Designing a minibinder against ribosomal RNA small subunit methyltransferase E

The target is ribosomal RNA small subunit methyltransferase E from Alphaproteobacteria, possibly a single domain of it. The site combines exposed strands, their neighbouring loops and the start of a helix.

Target sequence: MTHKLAADRAKFRLYVEYDLAADGVVGLSASQAHYLRSVLRLTPGDQMVLFNGRDGEWWARIDGIGKGWASLKLMEQSRPQIPETDIWLLFAPVKRGRINYLVQKTTELGVSALLPITTKRTVVDRVNLVRLGATAAEAAEQCRRLTVPELHSVRSLNNVLESWPHGRRLLFCDEAGAPPPQTALANPDPGPWAILIGPEGGFNPSERELLRRQSFVVPMFLGPRILRTETAAAAALSIWQALAGDNRA

Starting binder, 70 residues: GPNEIRRTVLFELSSGEILRIRIYNSGDLTVEPDPRFPPRDPDADDEELRESLRRFLRYLRRRYGLRPDD

Co-folded model of the target and the binder:
């Protein structure tokens, strides 16, 4: 990718939920319209990019803009829709600043869904889905994704495992003596995966036994140091993308 | 004909709700919620939402040469 193409792609990108098609007209309200008008200083005739996770990425021209609203006309598709690699992250929630970082960085690393879970040792058992959804969308806008990861409501570890989807493997990174990544992912199954990152205090013995019994669980050693939850999530996802995911040659 | 849809415009409110605005060949304009996209933010300011929509509809009426509402 040339330096010129990167500069051309620096234009404002915005995730929207509505359908995108040629000659369509769409409107924005509230803080997004304010941002376009007051911060970006955009005026009618200026162009930006929209995407919705299913119709690809579209050039849009501003037709009108005022206080609390903007009107955009869809011009042409700049990129066709390409699916994201199917990799879930199950994680123990952490407090506001750290959970924002986790969502931002795992979105950048190509996660397809974020599943907050509770265990016996979790400290935080609630998340603000509206705020975290906005965080994921903003990260997807900035990293040039064509999708925003699904963000699920909080569920217990037991509940998630009881309804585990057929064919999905689970990378379990909180086990001493587990094989290193080169061994654990030496010949990875081509189907969908998930990664489980627990709280810093780890899992209790009954949770570990439950995980060991599951035929879909793949243990992997994530190094000799205790990692914060958000650090472990980014590291495990990066390793998975390199050995089993979209960073493979 | 005058009862045919001339244009459909999608408008996202600050609540996350999406409205489908239909402009007919007759010059009539209707607004209805898109049931696929209900409000996501229950704390959104109701008056701000109404005012944002009112201003957008006024713009659409001018833009497409429609009759003023009222």
């Amino acid at each position: 990718m040339t330096h010129k193409l990167a500069a051309d792609r620096a234009k404002f990108r915005l995730y929207v939920e509505y359908d995108l098609a040629a000659d369509g007209v769409v409107g924005l309200s509230a803080s997004q319209a304010h941002y376009l008008r007051s911060v970006l200083r955009l005026t009618p005739g200026d162009q930006m990019v929209l995407f919705n996770g299913r119709d690809g990425e579209w050039w849009a021209r501003i037709d009108g803009i005022g206080k609390g609203w903007a009107s955009l006309k869809l011009m042409e598709q700049s990129r066709p829709q390409i699916p994201e690699t199917d990799i879930w992250l199950l994680f123990a929630p952490v407090k506001r600043g750290r959970i924002n970082y986790l969502v931002q960085k795992t979105t950048e690393l190509g996660v397809s869904a974020l599943l907050p879970i509770t265990t016996k040792r979790t400290v935080v058992d609630r998340v603000n889905l509206v705020r975290l959804g906005a965080t994921a969308a903003e990260a997807a806008e900035q990293c040039r994704r064509l999708t925003v990861p699904e963000l699920h409501s909080v569920r217990s570890l037991n509940n998630v495992l009881e309804s585990w989807p057929h064919g999905r493997r689970l990378l379990f990174c909180d086990e001493a003596g587990a094989p290193p990544p080169q061994t654990a992912l030496a010949n990875p199954d081509p189907g969908p995966w998930a990664i489980l990152i627990g709280p810093e205090g780890g899992f209790n013995p009954s949770e570990r036994e439950l995980l060991r019994r599951q035929s879909f669980v793949v243990p992997m050693f994530l190094g000799p140091r205790i990692l914060r939850t958000e650090t472990a999530a980014a590291a495990a996802l990066s390793i998975w993308q390199a050995l089993a995911g979209d960073n493979r040659a | 004909g005058p009862n045919e849809i001339r244009r459909t415009v999608l408008f996202e409110l600050s609540s996350g709700e999406i409205l489908r605005i239909r402009i007919y060949n007759s010059g009539d304009l209707t607004v209805e919620p898109d049931p696929r996209f209900p409000p996501r933010d229950p704390d959104a300011d109701d008056e701000e939402l109404r005012e944002s929509l009112r201003r957008f509809l006024r713009y659409l009426r001018r833009r497409y040469g429609l009759r003023p509402d009222d």

The binder's first strand pairs with the target backbone at V25, G27 and S29. Its helix lies across target W69 and S71, and a binder loop reaches target E17 and D19. All structures and effects on binding here are computed, not measured. Each round makes substitutions in the binder and compares the result with the baseline, the best design so far.

1. Binder S14, in a loop, hydrogen-bonds through its backbone to target S29 and rests against A30. Is S14N expected to increase affinity for the target? Prediction: No; a decrease is expected. Asparagine hydrogen-bonds to target S29 and S31 and to the backbone of A30 and S31. However, binder F11 loses contact with target L28 and S29, and binder E12 loses a hydrogen bond to S29. The new bonds may come at the expense of the adjoining strand's fit.

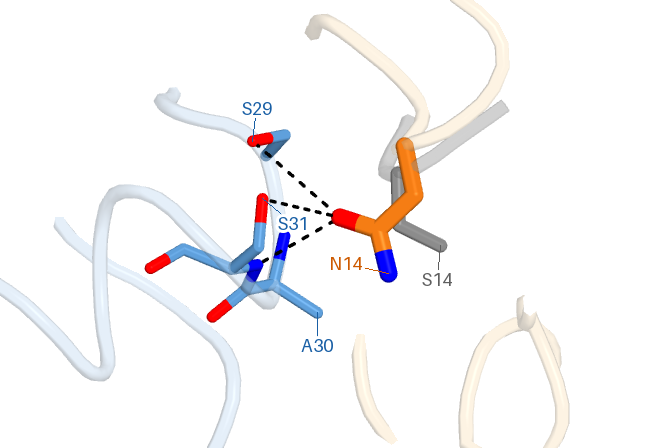
S14N beside target S29, A30 and S31, with the old side chain gray, the new one orange and target residues blue. Only one of the repeated predictions is pictured each time, with dashes for its possible hydrogen bonds; the text follows the consensus of the predictions, so the two can differ.

2. Binder T8, on the first strand, only grazes target V25, while Y59, on the helix, lies against target G64, W69 and S71. How would you characterise the impact of T8V/Y59V on the bound state? Prediction: It is strongly destabilised. The variant cannot be placed reliably on the target. Losing the broad tyrosine ring is a plausible cause, but the two substitutions are not separated.

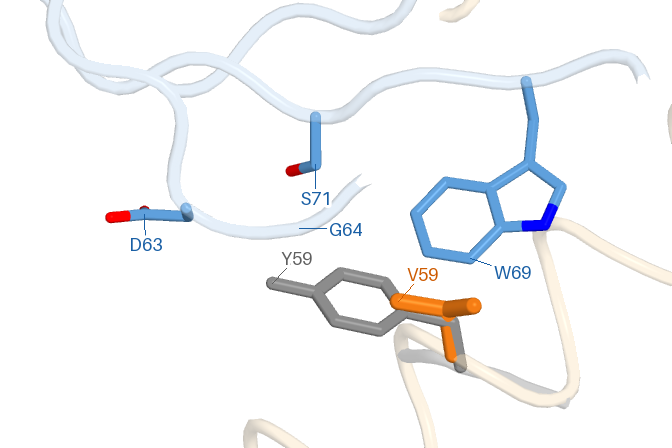
Y59V, laid onto the earlier design's pose, with target D63, G64, W69 and S71.

3. Binder R7, on the first strand, hydrogen-bonds to the backbone of target D23 and leans on V25. Which better describes the R7Q variant: a stronger binder than the baseline, or a weaker one? Prediction: A stronger binder. Glutamine keeps both interactions, so the positive charge appears unnecessary. The contacts do not explain the gain, and binder E12 even loses its backbone pairing with target S29. R7Q joins the baseline.

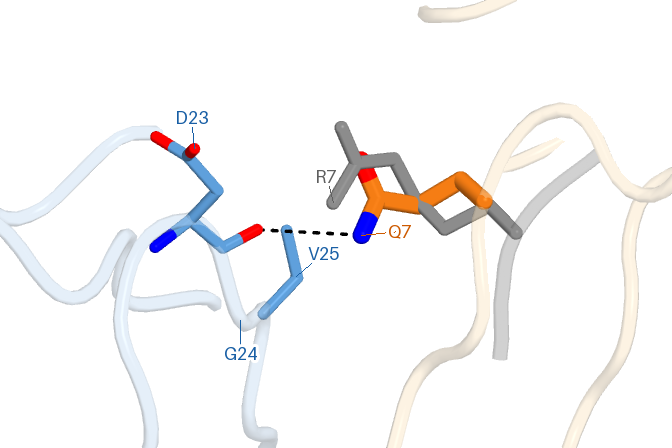
R7Q beside target D23, G24 and V25.

4. Binder R55, on the helix, lies along target K67 and hydrogen-bonds to its backbone, although both residues are positive. Classify the effect of R55W on affinity: enhancing, neutral or detrimental? Prediction: Severely detrimental. No dependable binding arrangement emerges. Removing a like charge might seem helpful, but a rigid indole probably cannot follow the lysine and reach its backbone as a flexible arginine can.

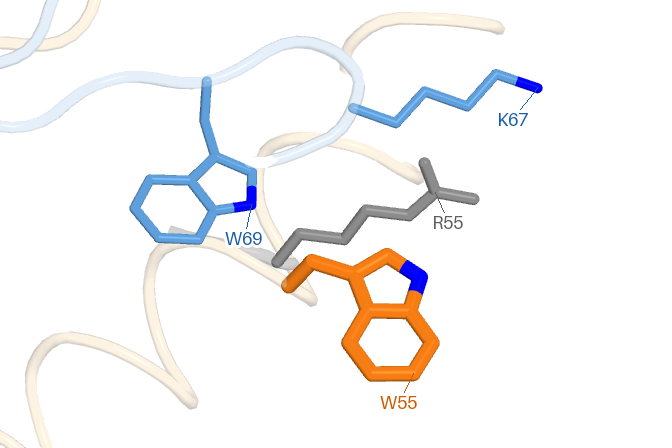
R55W with target K67 and W69.

5. Binder F37, in a loop, rests on target E17. Is F37L expected to raise affinity? Prediction: No; affinity is expected to fall. Leucine makes no lasting contact with the target. It is still hydrophobic, but it seems to lack the reach and flat face that let phenylalanine cover the glutamate side chain.

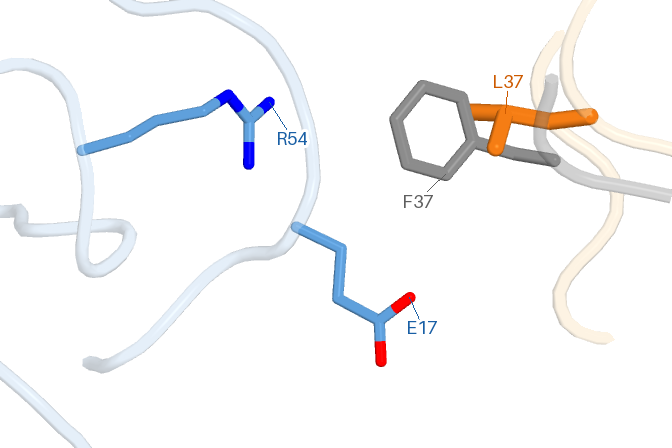
F37L near target E17 and R54.

6. Binder L10 touches target Y18 and D19, and its backbone pairs with target V25 and G27. What does L10V do to the bound state? Prediction: It stabilises it. Valine keeps the pairing and the Y18 contact but leaves D19. Binder E12 regains its backbone pairing with target S29 while losing another hydrogen bond to it, S14 bonds to the backbone of target A30, and F11 lets go of target L28 and S29. Beta-branched residues favor strands, so valine may steady the paired edge. The baseline now carries R7Q/L10V.

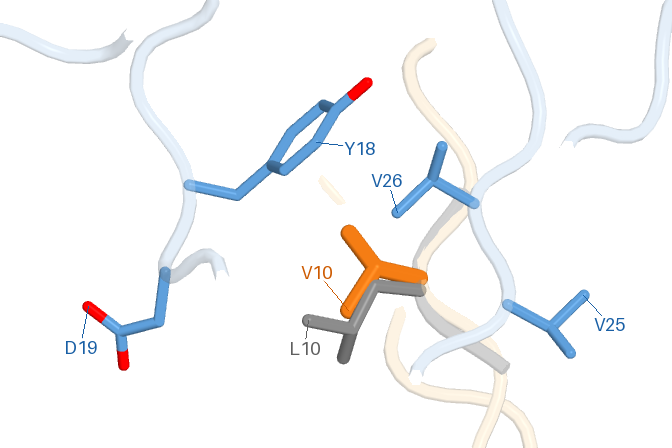
L10V with target Y18, D19, V25 and V26.

7. Binder V9, on the first strand, sits against target V25, and R40, in a loop, forms a salt bridge with target E17. Is the V9L/R40Q variant a stronger or a weaker binder than the baseline? Prediction: A much weaker one. Its position on the target becomes uncertain. Glutamine cannot supply the salt bridge, and leucine may suit the strand less well than valine; either or both could be responsible.

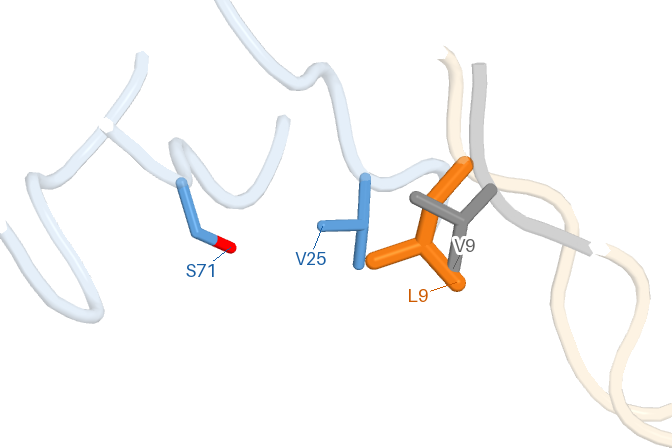
V9L near target V25 and S71.

8. Binder F37 still rests on target E17. Is F37V enhancing, neutral or detrimental to affinity? Prediction: Strongly detrimental. Like leucine, valine fails to hold on to the target. Binder F11 picks up target S29, but R36 loses its salt bridge with target D19, and S14 its bond to target A30. Both replacements at 37 suggest that the aromatic ring seats this loop, perhaps positioning the neighbouring arginine too.

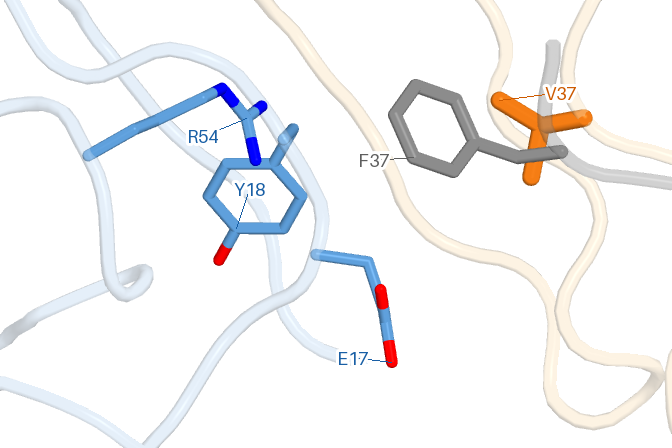
F37V near target E17, Y18 and R54.

9. Binder S14 hydrogen-bonds to the backbone of target A30, and R40 pairs with target E17. Should we expect S14V/R40E to increase affinity? Prediction: No; a large decrease is expected. The modelling finds no convincing placement. Valine has no hydroxyl to offer, and glutamate at 40 would face a target residue of the same charge. Rounds 7 and 9 both point to R40, though neither changes it alone.

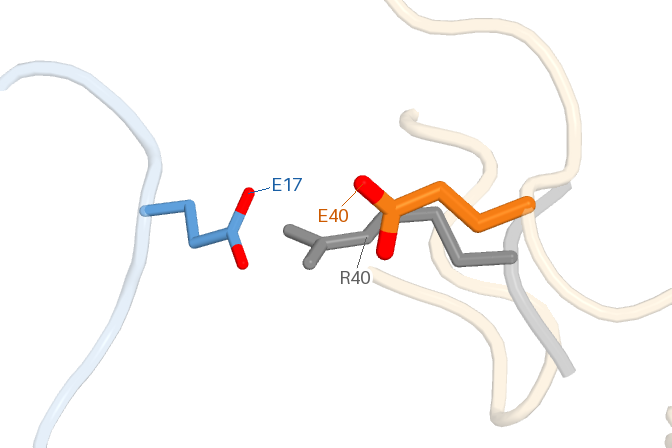
R40E, laid onto the earlier design's pose, with target E17.

10. Binder Y59 covers target G64, W69 and S71. How does Y59A affect the bound state? Prediction: It greatly destabilises it. This substitution alone leaves the complex without a well-defined arrangement. Alanine suits a helix, so the likelier cause is the loss of a large ring against the tryptophan and the surface opened up by the glycine. A similar loss could account for round 2.

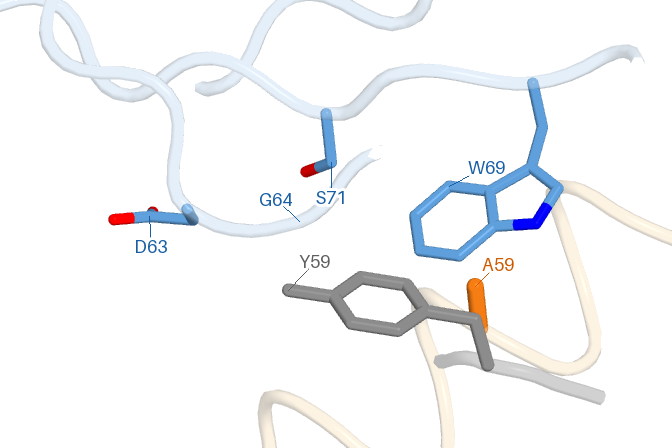
Y59A with target D63, G64, W69 and S71.

11. Binder S52, on the helix, hydrogen-bonds to the backbone of target G68. Does S52V make a stronger binder than the baseline, or a weaker one? Prediction: A far weaker one. Valine touches G68 but cannot make the hydrogen bond. Binder F11 gains contact with target W69 while R55 loses it, S14 loses its bond to target A30, and R36 moves away from target R54. An exposed loop backbone probably prefers a small polar partner, and the branched side chain may also shift the helix.

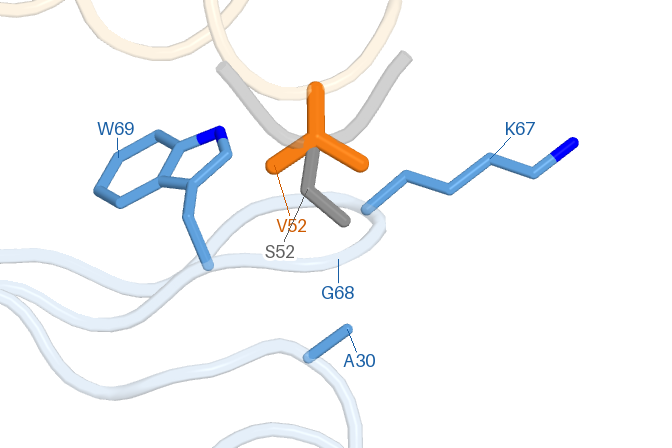
S52V among target A30, K67, G68 and W69.

12. The binder's own E17, on its second strand, and A44, in a loop, make no persistent contact with the target. How would you classify the effect of E17Q/A44V on affinity? Prediction: Enhancing. Neither new residue engages the target, and binder R55 loses contact with target W69, so the contacts do not explain the improvement. An effect on the binder's fold or overall charge is possible, but neither substitution can take the credit alone. Both are carried forward, making the baseline R7Q/L10V/E17Q/A44V.

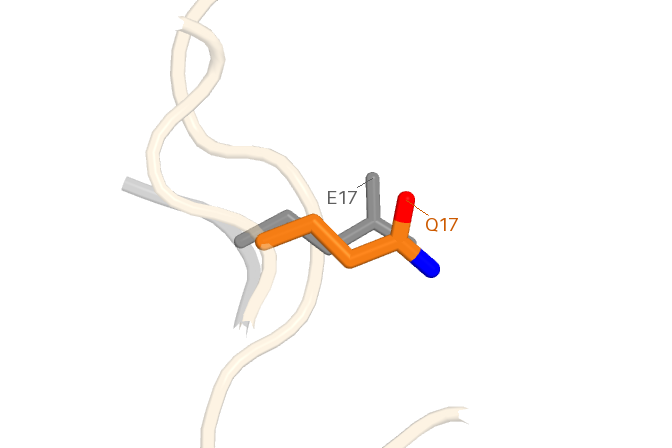
Binder E17Q, with no target residue close enough to be drawn.

13. Binder Q7 hydrogen-bonds to the backbone of target D23 and touches V25, while I18, on the second strand, meets target Y18. Is Q7D/I18F expected to increase affinity? Prediction: No; a steep decrease is expected. Aspartate loses the hydrogen bond and scarcely reaches V25. Phenylalanine touches target E17 as well as Y18. Elsewhere, binder R55 regains target W69, Y59 meets target D63, and binder R63 forms a salt bridge with that aspartate. These additions evidently do not compensate. A short, negative side chain near target D23 is a plausible liability, although the bulkier F18 may also contribute.

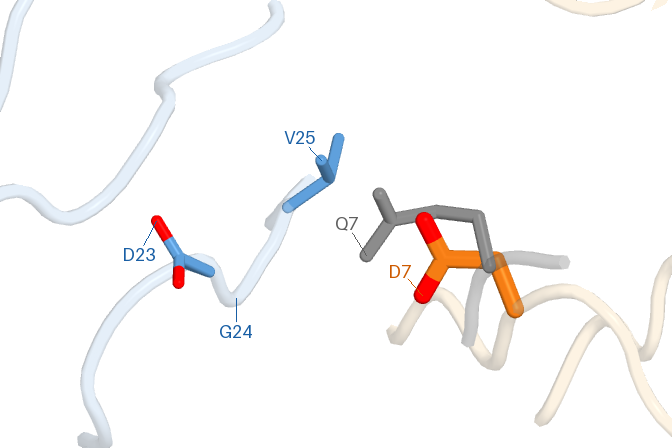
Q7D beside target D23, G24 and V25.

14. Binder R36 forms a salt bridge with target D19, close to the like-charged target R54. Binder F56, on the helix, lies over target G27, W69 and S71. What is the impact of R36A/F56E on the bound state? Prediction: It is heavily destabilised. No trustworthy complex is obtained. The pair removes a salt bridge and puts a charge where an aromatic ring was sheltered. Both are likely to be costly, in unknown proportions.

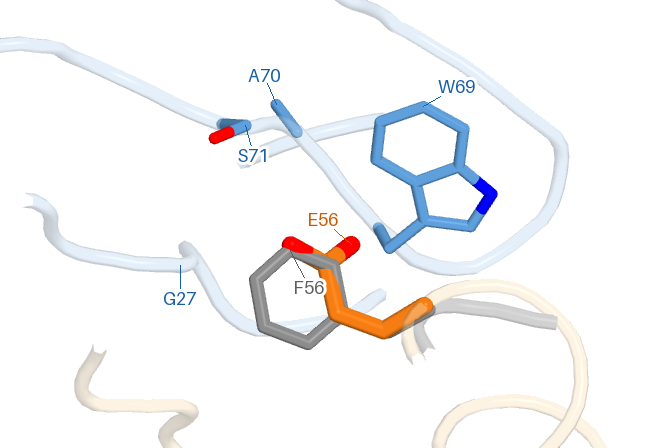
F56E, laid onto the earlier design's pose, with target G27, W69, A70 and S71.

15. Binder E12 pairs through its backbone with target G27 and touches S29. Which describes the E12I variant: stronger than the baseline, or weaker? Prediction: Neither; it binds about equally well. Isoleucine keeps the G27 pairing, adds backbone hydrogen bonds with target S29 and touches target V16 and V26. Binder V10 also reaches target V26, and F11 reaches L28 and S29. The extra contacts bring no clear predicted gain, which suggests that this position works mainly through its backbone. The baseline keeps E12.

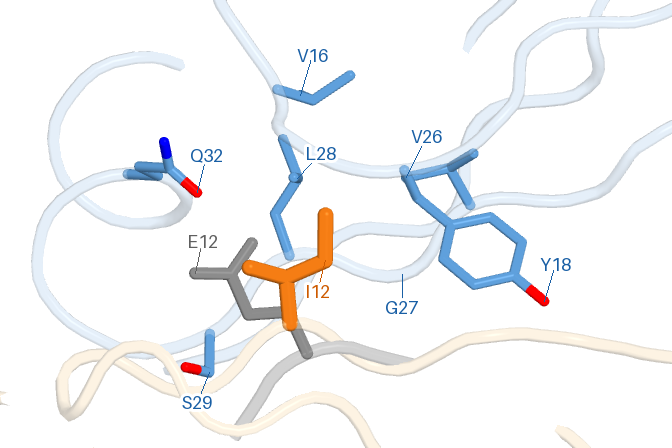
E12I with target V16, Y18, V26, G27, L28, S29 and Q32.

16. Binder R36 pairs with target D19, and Y59 lies against target G64, W69 and S71. Is R36N/Y59Q enhancing, neutral or detrimental to affinity? Prediction: Highly detrimental. The variant has no reliable position on the target. Asparagine lacks the charge for a salt bridge, and glutamine lacks the ring. Round 10 suggests that losing the tyrosine could be enough, so the separate importance of R36 remains uncertain.

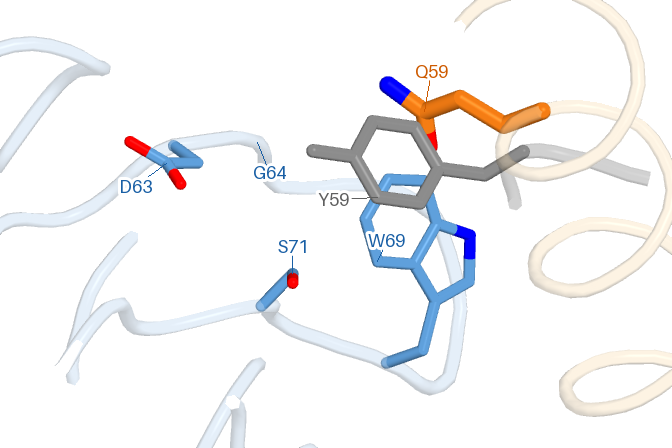
Y59Q, laid onto the earlier design's pose, with target D63, G64, W69 and S71.

The best design overall is R7Q/L10V/E17Q/A44V. It is predicted to bind far better than the starting design, and its interface is modelled with confidence.

Final sequence: GPNEIRQTVVFELSSGQILRIRIYNSGDLTVEPDPRFPPRDPDVDDEELRESLRRFLRYLRRRYGLRPDD

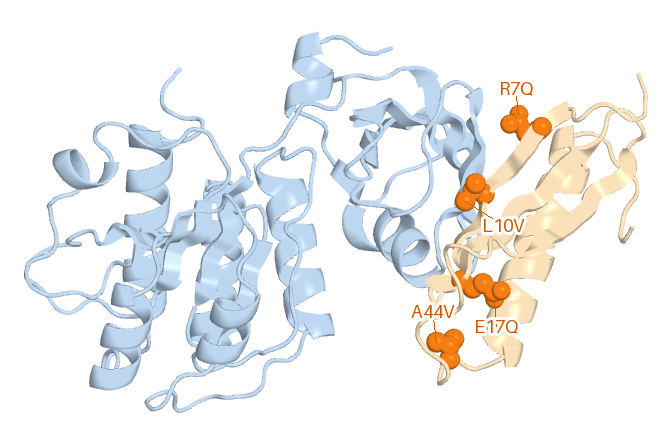
The whole final complex, with the target pale blue, the binder pale orange and the side chains that differ from the start as orange spheres.

What does this target want from a binder? The predictions favor a strand that pairs with target V25 and G27 through binder positions 10 and 12. Valine is preferred to leucine at 10, while 12 accepts glutamate or isoleucine. At 7, they favor glutamine, which reaches the backbone of target D23 without carrying a charge. Binder V9, F11 and I18 supply the surrounding hydrophobic contacts, though none is tested alone.

The predictions also favor aromatic rings: Y59 against target G64, W69 and S71, F37 against target E17 and Y18, and, on less direct evidence, F56 over target G27 and W69. Around them, they favor a small hydrogen-bonding serine at 52 for target G68, arginine over tryptophan at 55, and serine over asparagine at 14. Binder R36 and R40, facing target D19 and E17, seem worth keeping, although each is changed only alongside another residue. The Q17/V44 pair is favored without touching the target.

The predictions argue against shrinking the aromatic side chains or trading the hydroxyl at 52 for a hydrophobic group and, more tentatively, against placing acids near target E17 or D23. Extra contacts alone are a poor guide, since several variants gain them with no predicted benefit.